A lysine on one helix of this FeoA family protein, from an unclassified Clostridium, reaches into a cluster of aromatic, polar and acidic side chains on the starting binder, a 122-residue nanobody. Every structure and outcome here reflects how a prediction model sees the interface, and none comes from an experiment.

Target sequence: MIPITFMEEGKRVKIKDIKIDDKFSKRINEMGISKGSLVEIIKNDGDYMILGVSGSRFAISKMMAQKILSE

Starting nanobody: QVQLQESGGGLVQAGGSLRLSCAVSGSGLKIIEAGWYRQAPGKQREFVASIIGDVFTSYRDSVKGRFTISRDNAKNTVYLQMNSLKPEDTAVYYCNAEVRILSRGPGSYDYWGQGTQVTVSS

Co-folded model of the target and the binder:
Amino acid sequence: MIPITFMEEGKRVKIKDIKIDDKFSKRINEMGISKGSLVEIIKNDGDYMILGVSGSRFAISKMMAQKILSE
Amino acid sequence: QVQLQESGGGLVQAGGSLRLSCAVSGSGLKIIEAGWYRQAPGKQREFVASIIGDVFTSYRDSVKGRFTISRDNAKNTVYLQMNSLKPEDTAVYYCNAEVRILSRGPGSYDYWGQGTQVTVSS
Repeated sequence: MIPITFMEEGKRVKIKDIKIDDKFSKRINEMGISKGSLVEIIKNDGDYMILGVSGSRFAISKMMAQKILSE
Repeated sequence: QVQLQESGGGLVQAGGSLRLSCAVSGSGLKIIEAGWYRQAPGKQREFVASIIGDVFTSYRDSVKGRFTISRDNAKNTVYLQMNSLKPEDTAVYYCNAEVRILSRGPGSYDYWGQGTQVTVSS
């Protein structure tokens, strides 16, 4: 399992696991991201990423993104 | 020391407005992400709004169109403009910030304020 922070822009990844904790779980769930979700890596540079989820785009900090794992 | 101090809470009638402020104090810091969460009695803390950088905002569905998060980088202050308030918005509102402390290297850390009460009467 690999954090999505290592995934190249343009890649579509299936979420295998989300690690920890009550704050990040609540924030991530509001974005519609859970185990099994298909997520597109739209931007991956600097201090944050932009993800595509079900036709919507969300920004996420690298600290939070490191807790999201794919294959 | 990084500290977050909320202000601007209070009692307001339904349909009214409040502006919450969160002053982030400390030297040599960069705010990566800031946000607002809220907790009503007997309920779990829930996400309200967040901002990454200056422009990437996210909102809980129930507050979209009514609440606006913003920040003033010169003052290291984060705001939540709350319009068209409803009794269901009654909660303690907590400021959260993910902060990079330049003297500690590239990592970042989460900080939370003490909370400010917002009460919306019908």

Numbering runs sequentially along each chain, not by an antibody scheme. The lysine is target Lys23, met by binder Tyr37, Asn96, Asp110 and Trp112. Target Arg27 pairs with binder Glu33, and target Asp47 with binder Lys30, while CDR2 covers the target's strands around Tyr48 and Ala59. Each variant is compared with the reference, the best design so far, which is at first the starting nanobody.

What happens with Phe56Tyr + Ser108Thr + Asp110Gly? The variant scores far below the reference and has no reliable pose. In the reference, binder Phe56 lies on target Tyr48, Ile50 and Ala59, and Ser108 grazes target Met63. Binder Asp110, in CDR3, forms a salt bridge with target Lys23 and rests against Met63. Glycine gives up that charge and frees the backbone, a plausible cost, though the swaps cannot be judged separately.

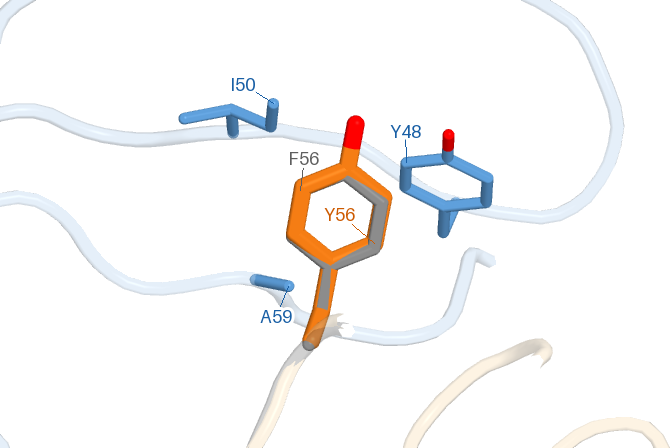
Phe56Tyr, laid onto the reference pose beside target Tyr48, Ile50 and Ala59, with the old side chain gray, the new one orange and target residues blue. Here and below, any dashes link polar atoms that lie close in one sampled model; a bond that most other predictions lack is treated as absent in the text.

How does Lys30Tyr + Ser108Gly + Asp110Ile fare? Predicted binding is far weaker, and the nanobody cannot be placed with confidence. The swaps remove the charges that pair binder Lys30 with target Asp47 and binder Asp110 with target Lys23, along with the small side chain at 108. Lost charge pairing may be responsible, but no swap is isolated.

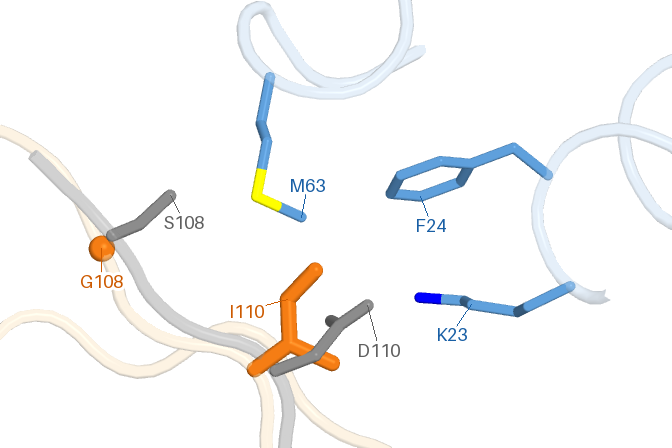
Asp110Ile and Ser108Gly near target Lys23, Phe24 and Met63.

What does Ile32Tyr do in CDR1? It scores far below the reference. Binder Ile32 sits against target Asp47, and with tyrosine there the model finds no dependable arrangement. The long, rigid ring may not fit a space that suits a compact, branched side chain.

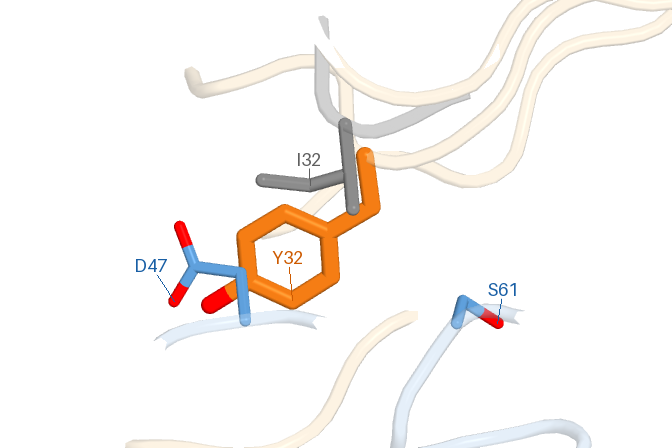
Ile32Tyr beside target Asp47 and Ser61.

Where does Ser50Glu + Glu98Tyr + Ser108Tyr land? Far below the reference, with no settled pose. Before the swaps, binder Ser50 hydrogen-bonds to target Arg27, binder Glu98 hydrogen-bonds to target Ser61 and leans on Met63, and binder Ser108 just brushes that methionine. Every replacement is larger, so crowding or lost hydrogen bonds could explain the drop.

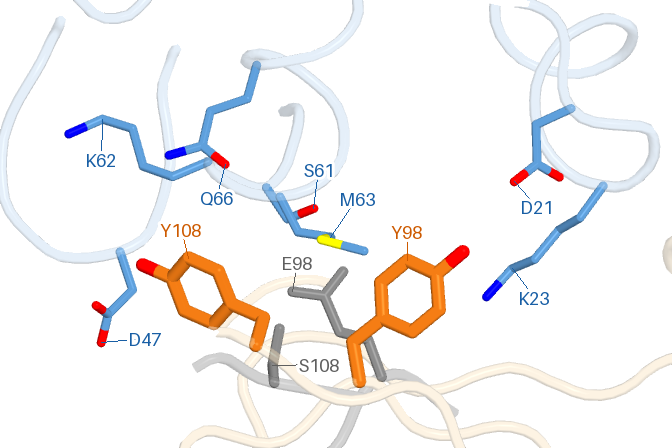
Glu98Tyr and Ser108Tyr among target Lys23, Asp47, Ser61, Lys62 and Met63.

What about Phe56Tyr alone? Predicted binding is about the same, and the swap is not kept. Either ring at this CDR2 position covers target Tyr48, Ile50 and Ala59, so the hydroxyl appears to matter little. The first variant's loss therefore more likely involves its swaps at 108 and 110.

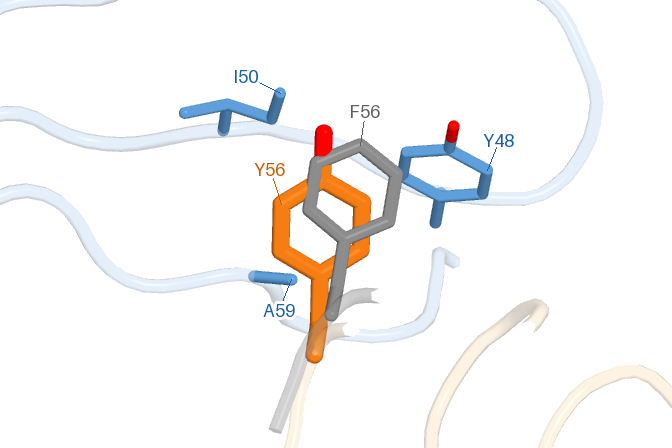
Phe56Tyr against target Tyr48, Ile50 and Ala59.

How does the design respond to Ser58Trp in CDR2? It scores level with the reference, which stays. Binder Ser58 only skims target Arg27, whereas tryptophan lies against target Glu30 and Phe58. Covering more surface does not by itself improve the prediction.

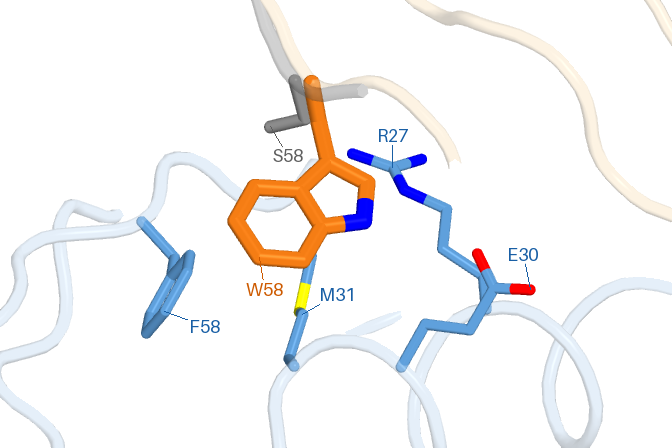
Ser58Trp with target Arg27, Glu30, Met31 and Phe58.

What follows from Asn96Phe, at the base of CDR3? Predicted binding is weaker, and the pose becomes uncertain. Binder Asn96 both touches target Lys23 and hydrogen-bonds to it. Phenylalanine has no oxygen to accept that bond, and its bulk may also crowd the lysine.

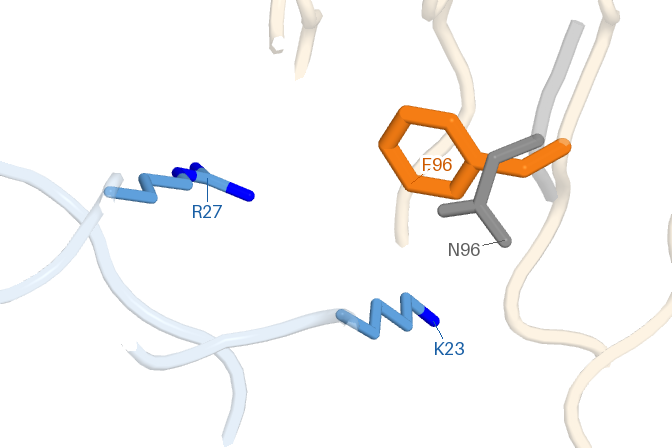
Asn96Phe near target Lys23 and Arg27.

What does Ser108Tyr do by itself? It scores above the reference and is carried forward. Where serine hardly reaches target Met63, this CDR3 tyrosine lies against target Asp47 and Lys62 and hydrogen-bonds to Asp47. Elsewhere, binder Glu33 gains contact with target Ser61, binder Tyr37 gains a hydrogen bond to target Arg27, and binder Asn96 loses its packing against target Lys23. A larger side chain seems to reach surface that serine leaves uncovered. The earlier loss with Ser50Glu + Glu98Tyr + Ser108Tyr thus probably involves position 50, 98 or both.

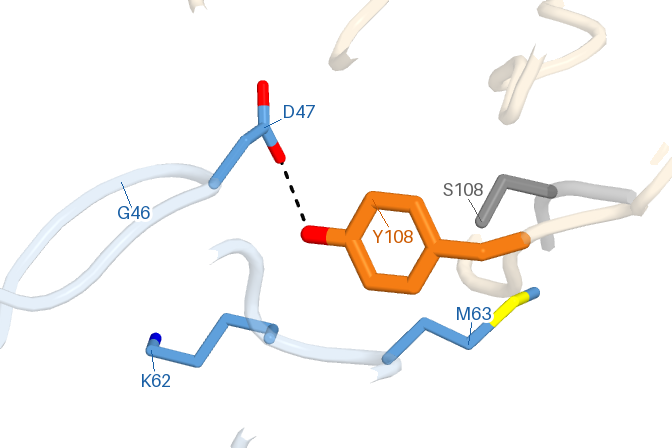
Ser108Tyr beside target Gly46, Asp47, Lys62 and Met63.

How does Ile52Thr in CDR2 compare? It scores about even with the reference, so isoleucine stays. Threonine keeps target Tyr48 and Ala59 but no longer reaches Ile60. Hydrogen bonds from binder Glu33 to target Ser61 and from binder Tyr37 to target Arg27 disappear, while binder Phe47, Asn96 and Tyr108 gain contact with target Glu30, Lys23 and Met63, respectively. These shifts may roughly cancel.

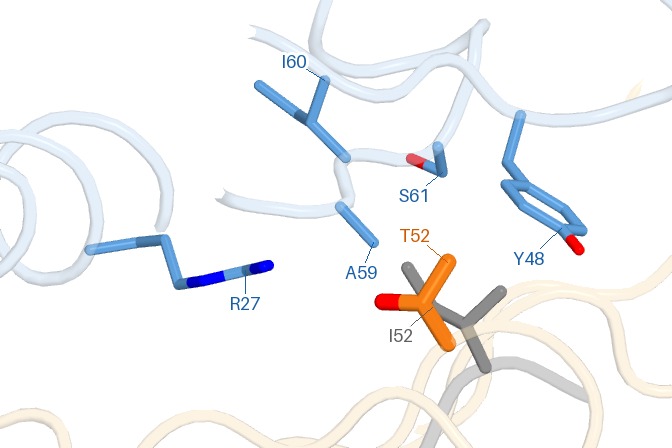
Ile52Thr with target Arg27, Tyr48, Ala59, Ile60 and Ser61.

What is the effect of Leu29Ile in CDR1? Predicted binding is essentially unchanged, and the reference stands. The side chains are hydrophobic isomers, and neither keeps a steady contact with the target.

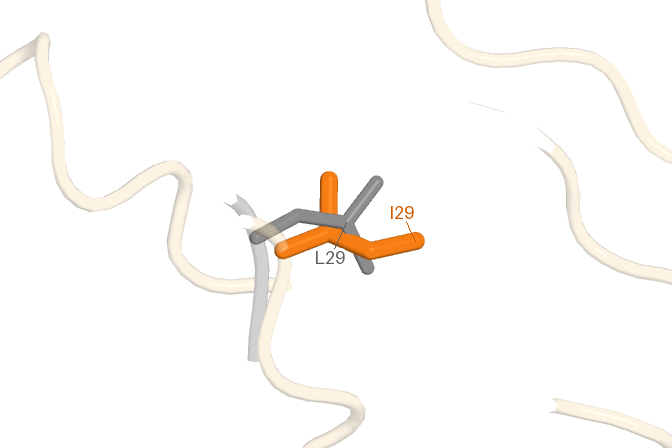
Leu29Ile, with no target residue close enough to draw.

And Ala34Val, also in CDR1? This variant scores far above the reference and takes its place, carrying Tyr108 along. Neither alanine nor valine consistently touches the target, and the only contact change is that binder Glu33 stops packing against target Ser61. The contacts do not explain the gain. Valine may fill space within the nanobody or favor a strand conformation that steadies its neighbors, but that is conjecture.

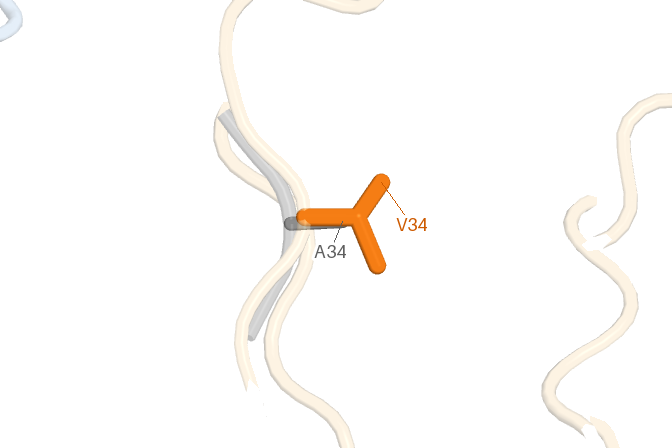
Ala34Val, with no target residue near enough to show.

What comes of Ser50Asp + Glu98Ile + Tyr108Asn? Predicted binding is far weaker, with no trustworthy pose. In the reference, binder Glu98 forms a salt bridge with target Lys23, hydrogen-bonds to Ser61 and touches Met63, and isoleucine can supply neither polar interaction. The other swaps alter binder Ser50, a hydrogen-bond partner of target Arg27, and remove the ring lying on target Asp47 and Lys62. Any of them could contribute.

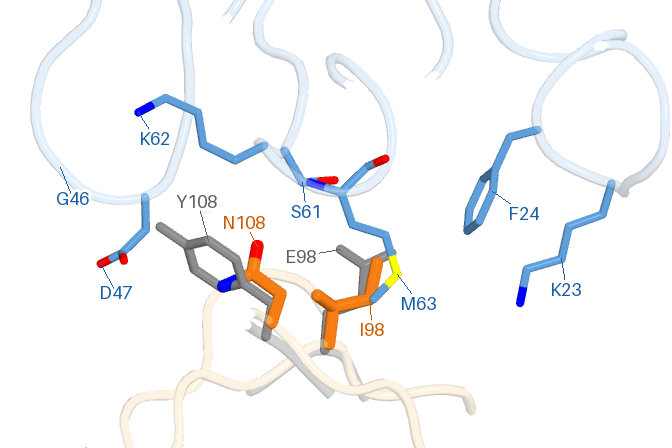
Tyr108Asn and Glu98Ile among target Lys23, Asp47, Ser61, Lys62 and Met63.

How does Leu29Ile behave with Val34 present? It again scores level with the reference and is set aside. Binder residue 29 still has no lasting target contact, and although binder Tyr108 picks up target Met63, no clear benefit follows.

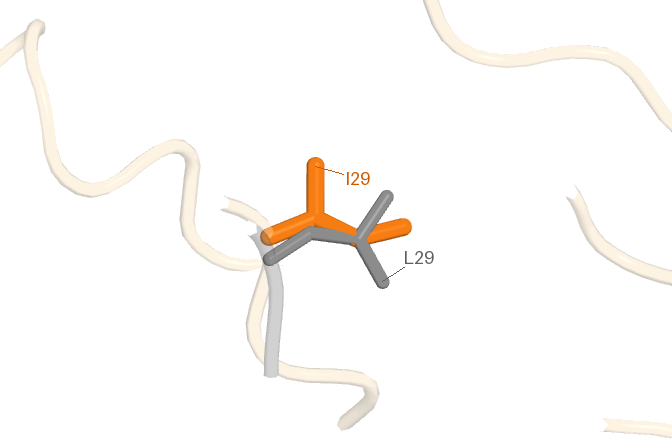
Leu29Ile, with no target residue within drawing distance.

What does Asn96Gly do? The variant scores far below the reference and cannot be confidently positioned. Glycine removes the amide that hydrogen-bonds to target Lys23 and may loosen the base of CDR3. Since both a larger and a smaller residue lose ground here, asparagine's particular size and polarity appear to matter.

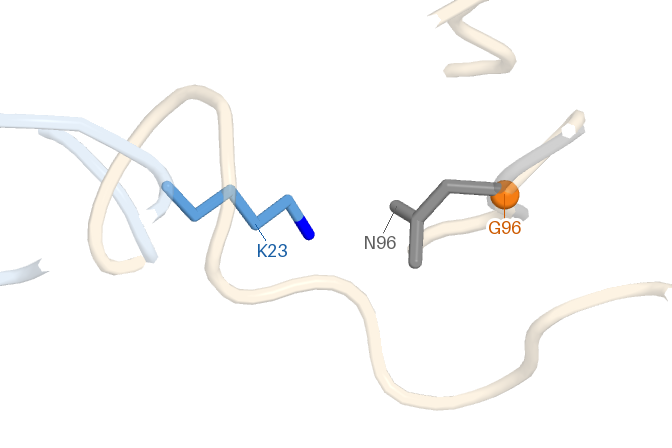
Asn96Gly, laid onto the reference pose beside target Lys23.

What is the result of Glu33Gln + Ile52Leu + Ser58Thr? Predicted binding is far weaker. Binder Glu33 forms a salt bridge with target Arg27, while neutral glutamine only brushes target Arg27, Ser61 and Met64. Binder Leu52 retains target Tyr48, Ala59 and Ile60 and adds Ser61, and binder residue 58 has no steady contact before or after. The lost salt bridge is the most visible suspect, though Glu33Gln is not tested alone.

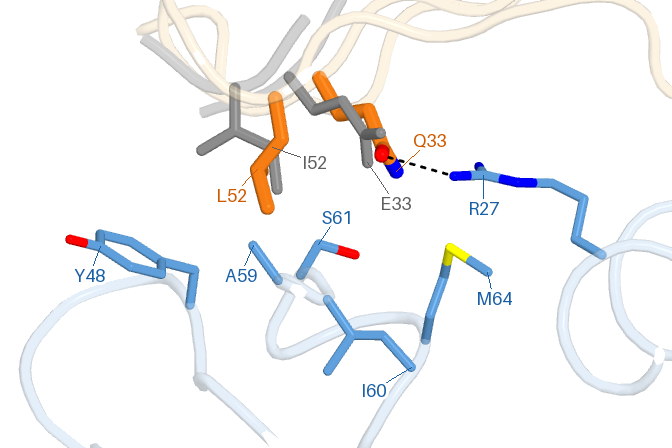
Ile52Leu and Glu33Gln with target Arg27, Tyr48, Ala59, Ile60, Ser61 and Met64.

Where does Phe56Leu leave the design? About level with the reference, which is retained. Leucine keeps target Tyr48 and Ala59 but loses target Ile50. Hydrophobic cover of this patch apparently does not require an aromatic ring.

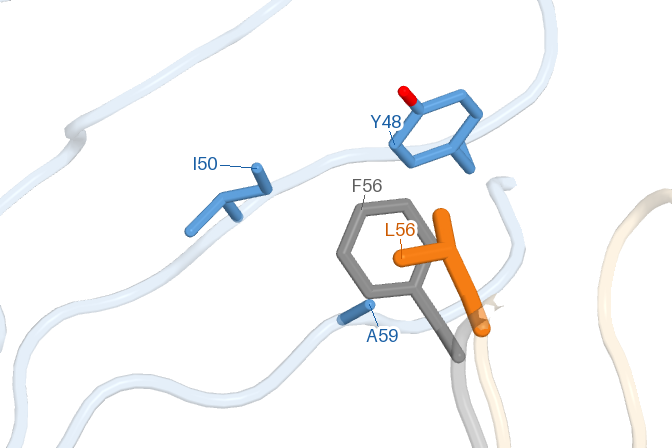
Phe56Leu beside target Tyr48, Ile50 and Ala59.

How does Leu29Ile + Phe56Tyr + Tyr108Leu fare? Predicted binding is stronger, and the variant becomes the reference. Binder Ile29 makes no steady contact, and Tyr56 covers the same target residues as phenylalanine. Binder Leu108 gives up target Asp47, hydrogen bond included, and lies against Lys62 and Met63, whose long, largely nonpolar stretches could suit leucine. The swaps at 29 and 56 are each neutral alone, which hints at position 108, but the gain can be assigned only to the combination.

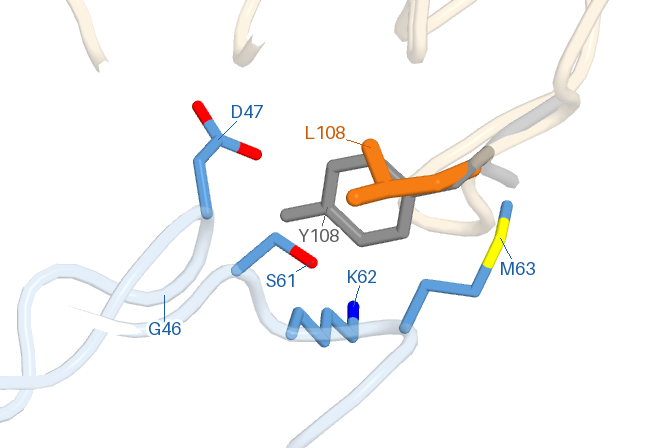
Tyr108Leu among target Gly46, Asp47, Ser61, Lys62 and Met63.

That variant is the best design overall: QVQLQESGGGLVQAGGSLRLSCAVSGSGIKIIEVGWYRQAPGKQREFVASIIGDVYTSYRDSVKGRFTISRDNAKNTVYLQMNSLKPEDTAVYYCNAEVRILSRGPGLYDYWGQGTQVTVSS

It differs from the start by Leu29Ile + Ala34Val + Phe56Tyr + Ser108Leu. Its predicted binding is far stronger than the starting nanobody's, and its interface is modelled with confidence.

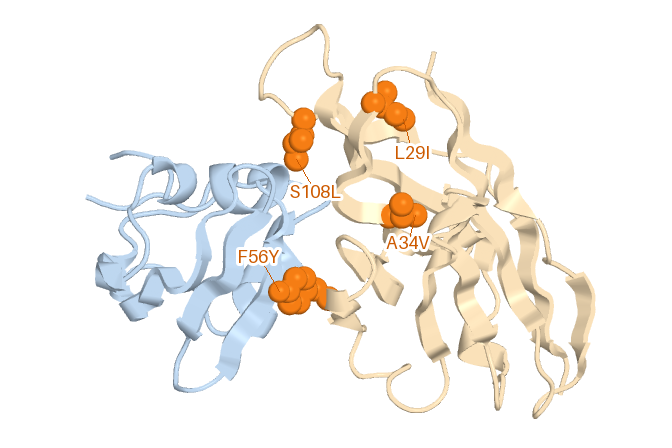
The whole final complex, with the target pale blue, the binder pale orange and side chains that differ from the start as orange spheres.

The predictions favor a binder that complements this target's charges. Target Lys23 takes salt bridges from binder Glu98 and Asp110 and a hydrogen bond from Asn96, with framework Tyr37 and Trp112 alongside. Target Arg27 pairs with binder Glu33 and rests against binder Phe47. Target Asp47 pairs with binder Lys30 and Arg100, with the compact Ile32 beside it. One like-charge pair remains untested, binder Arg60 near target Lys26.

Around these charges, the predictions favor nonpolar cover. Binder positions 52 and 56 lie over target Tyr48 and Ala59 and allow some latitude, with threonine tolerated at 52 and phenylalanine, tyrosine or leucine at 56. Binder position 108 does best with a side chain large enough to lie along target Lys62, such as leucine or tyrosine, and position 34 prefers valine to alanine despite having no steady contact. The predictions argue against tyrosine at binder position 32 and against trading Asn96 for phenylalanine or glycine. They also discourage removing the binder's charges at 30, 33, 98 and 110, although that evidence comes only from combined swaps.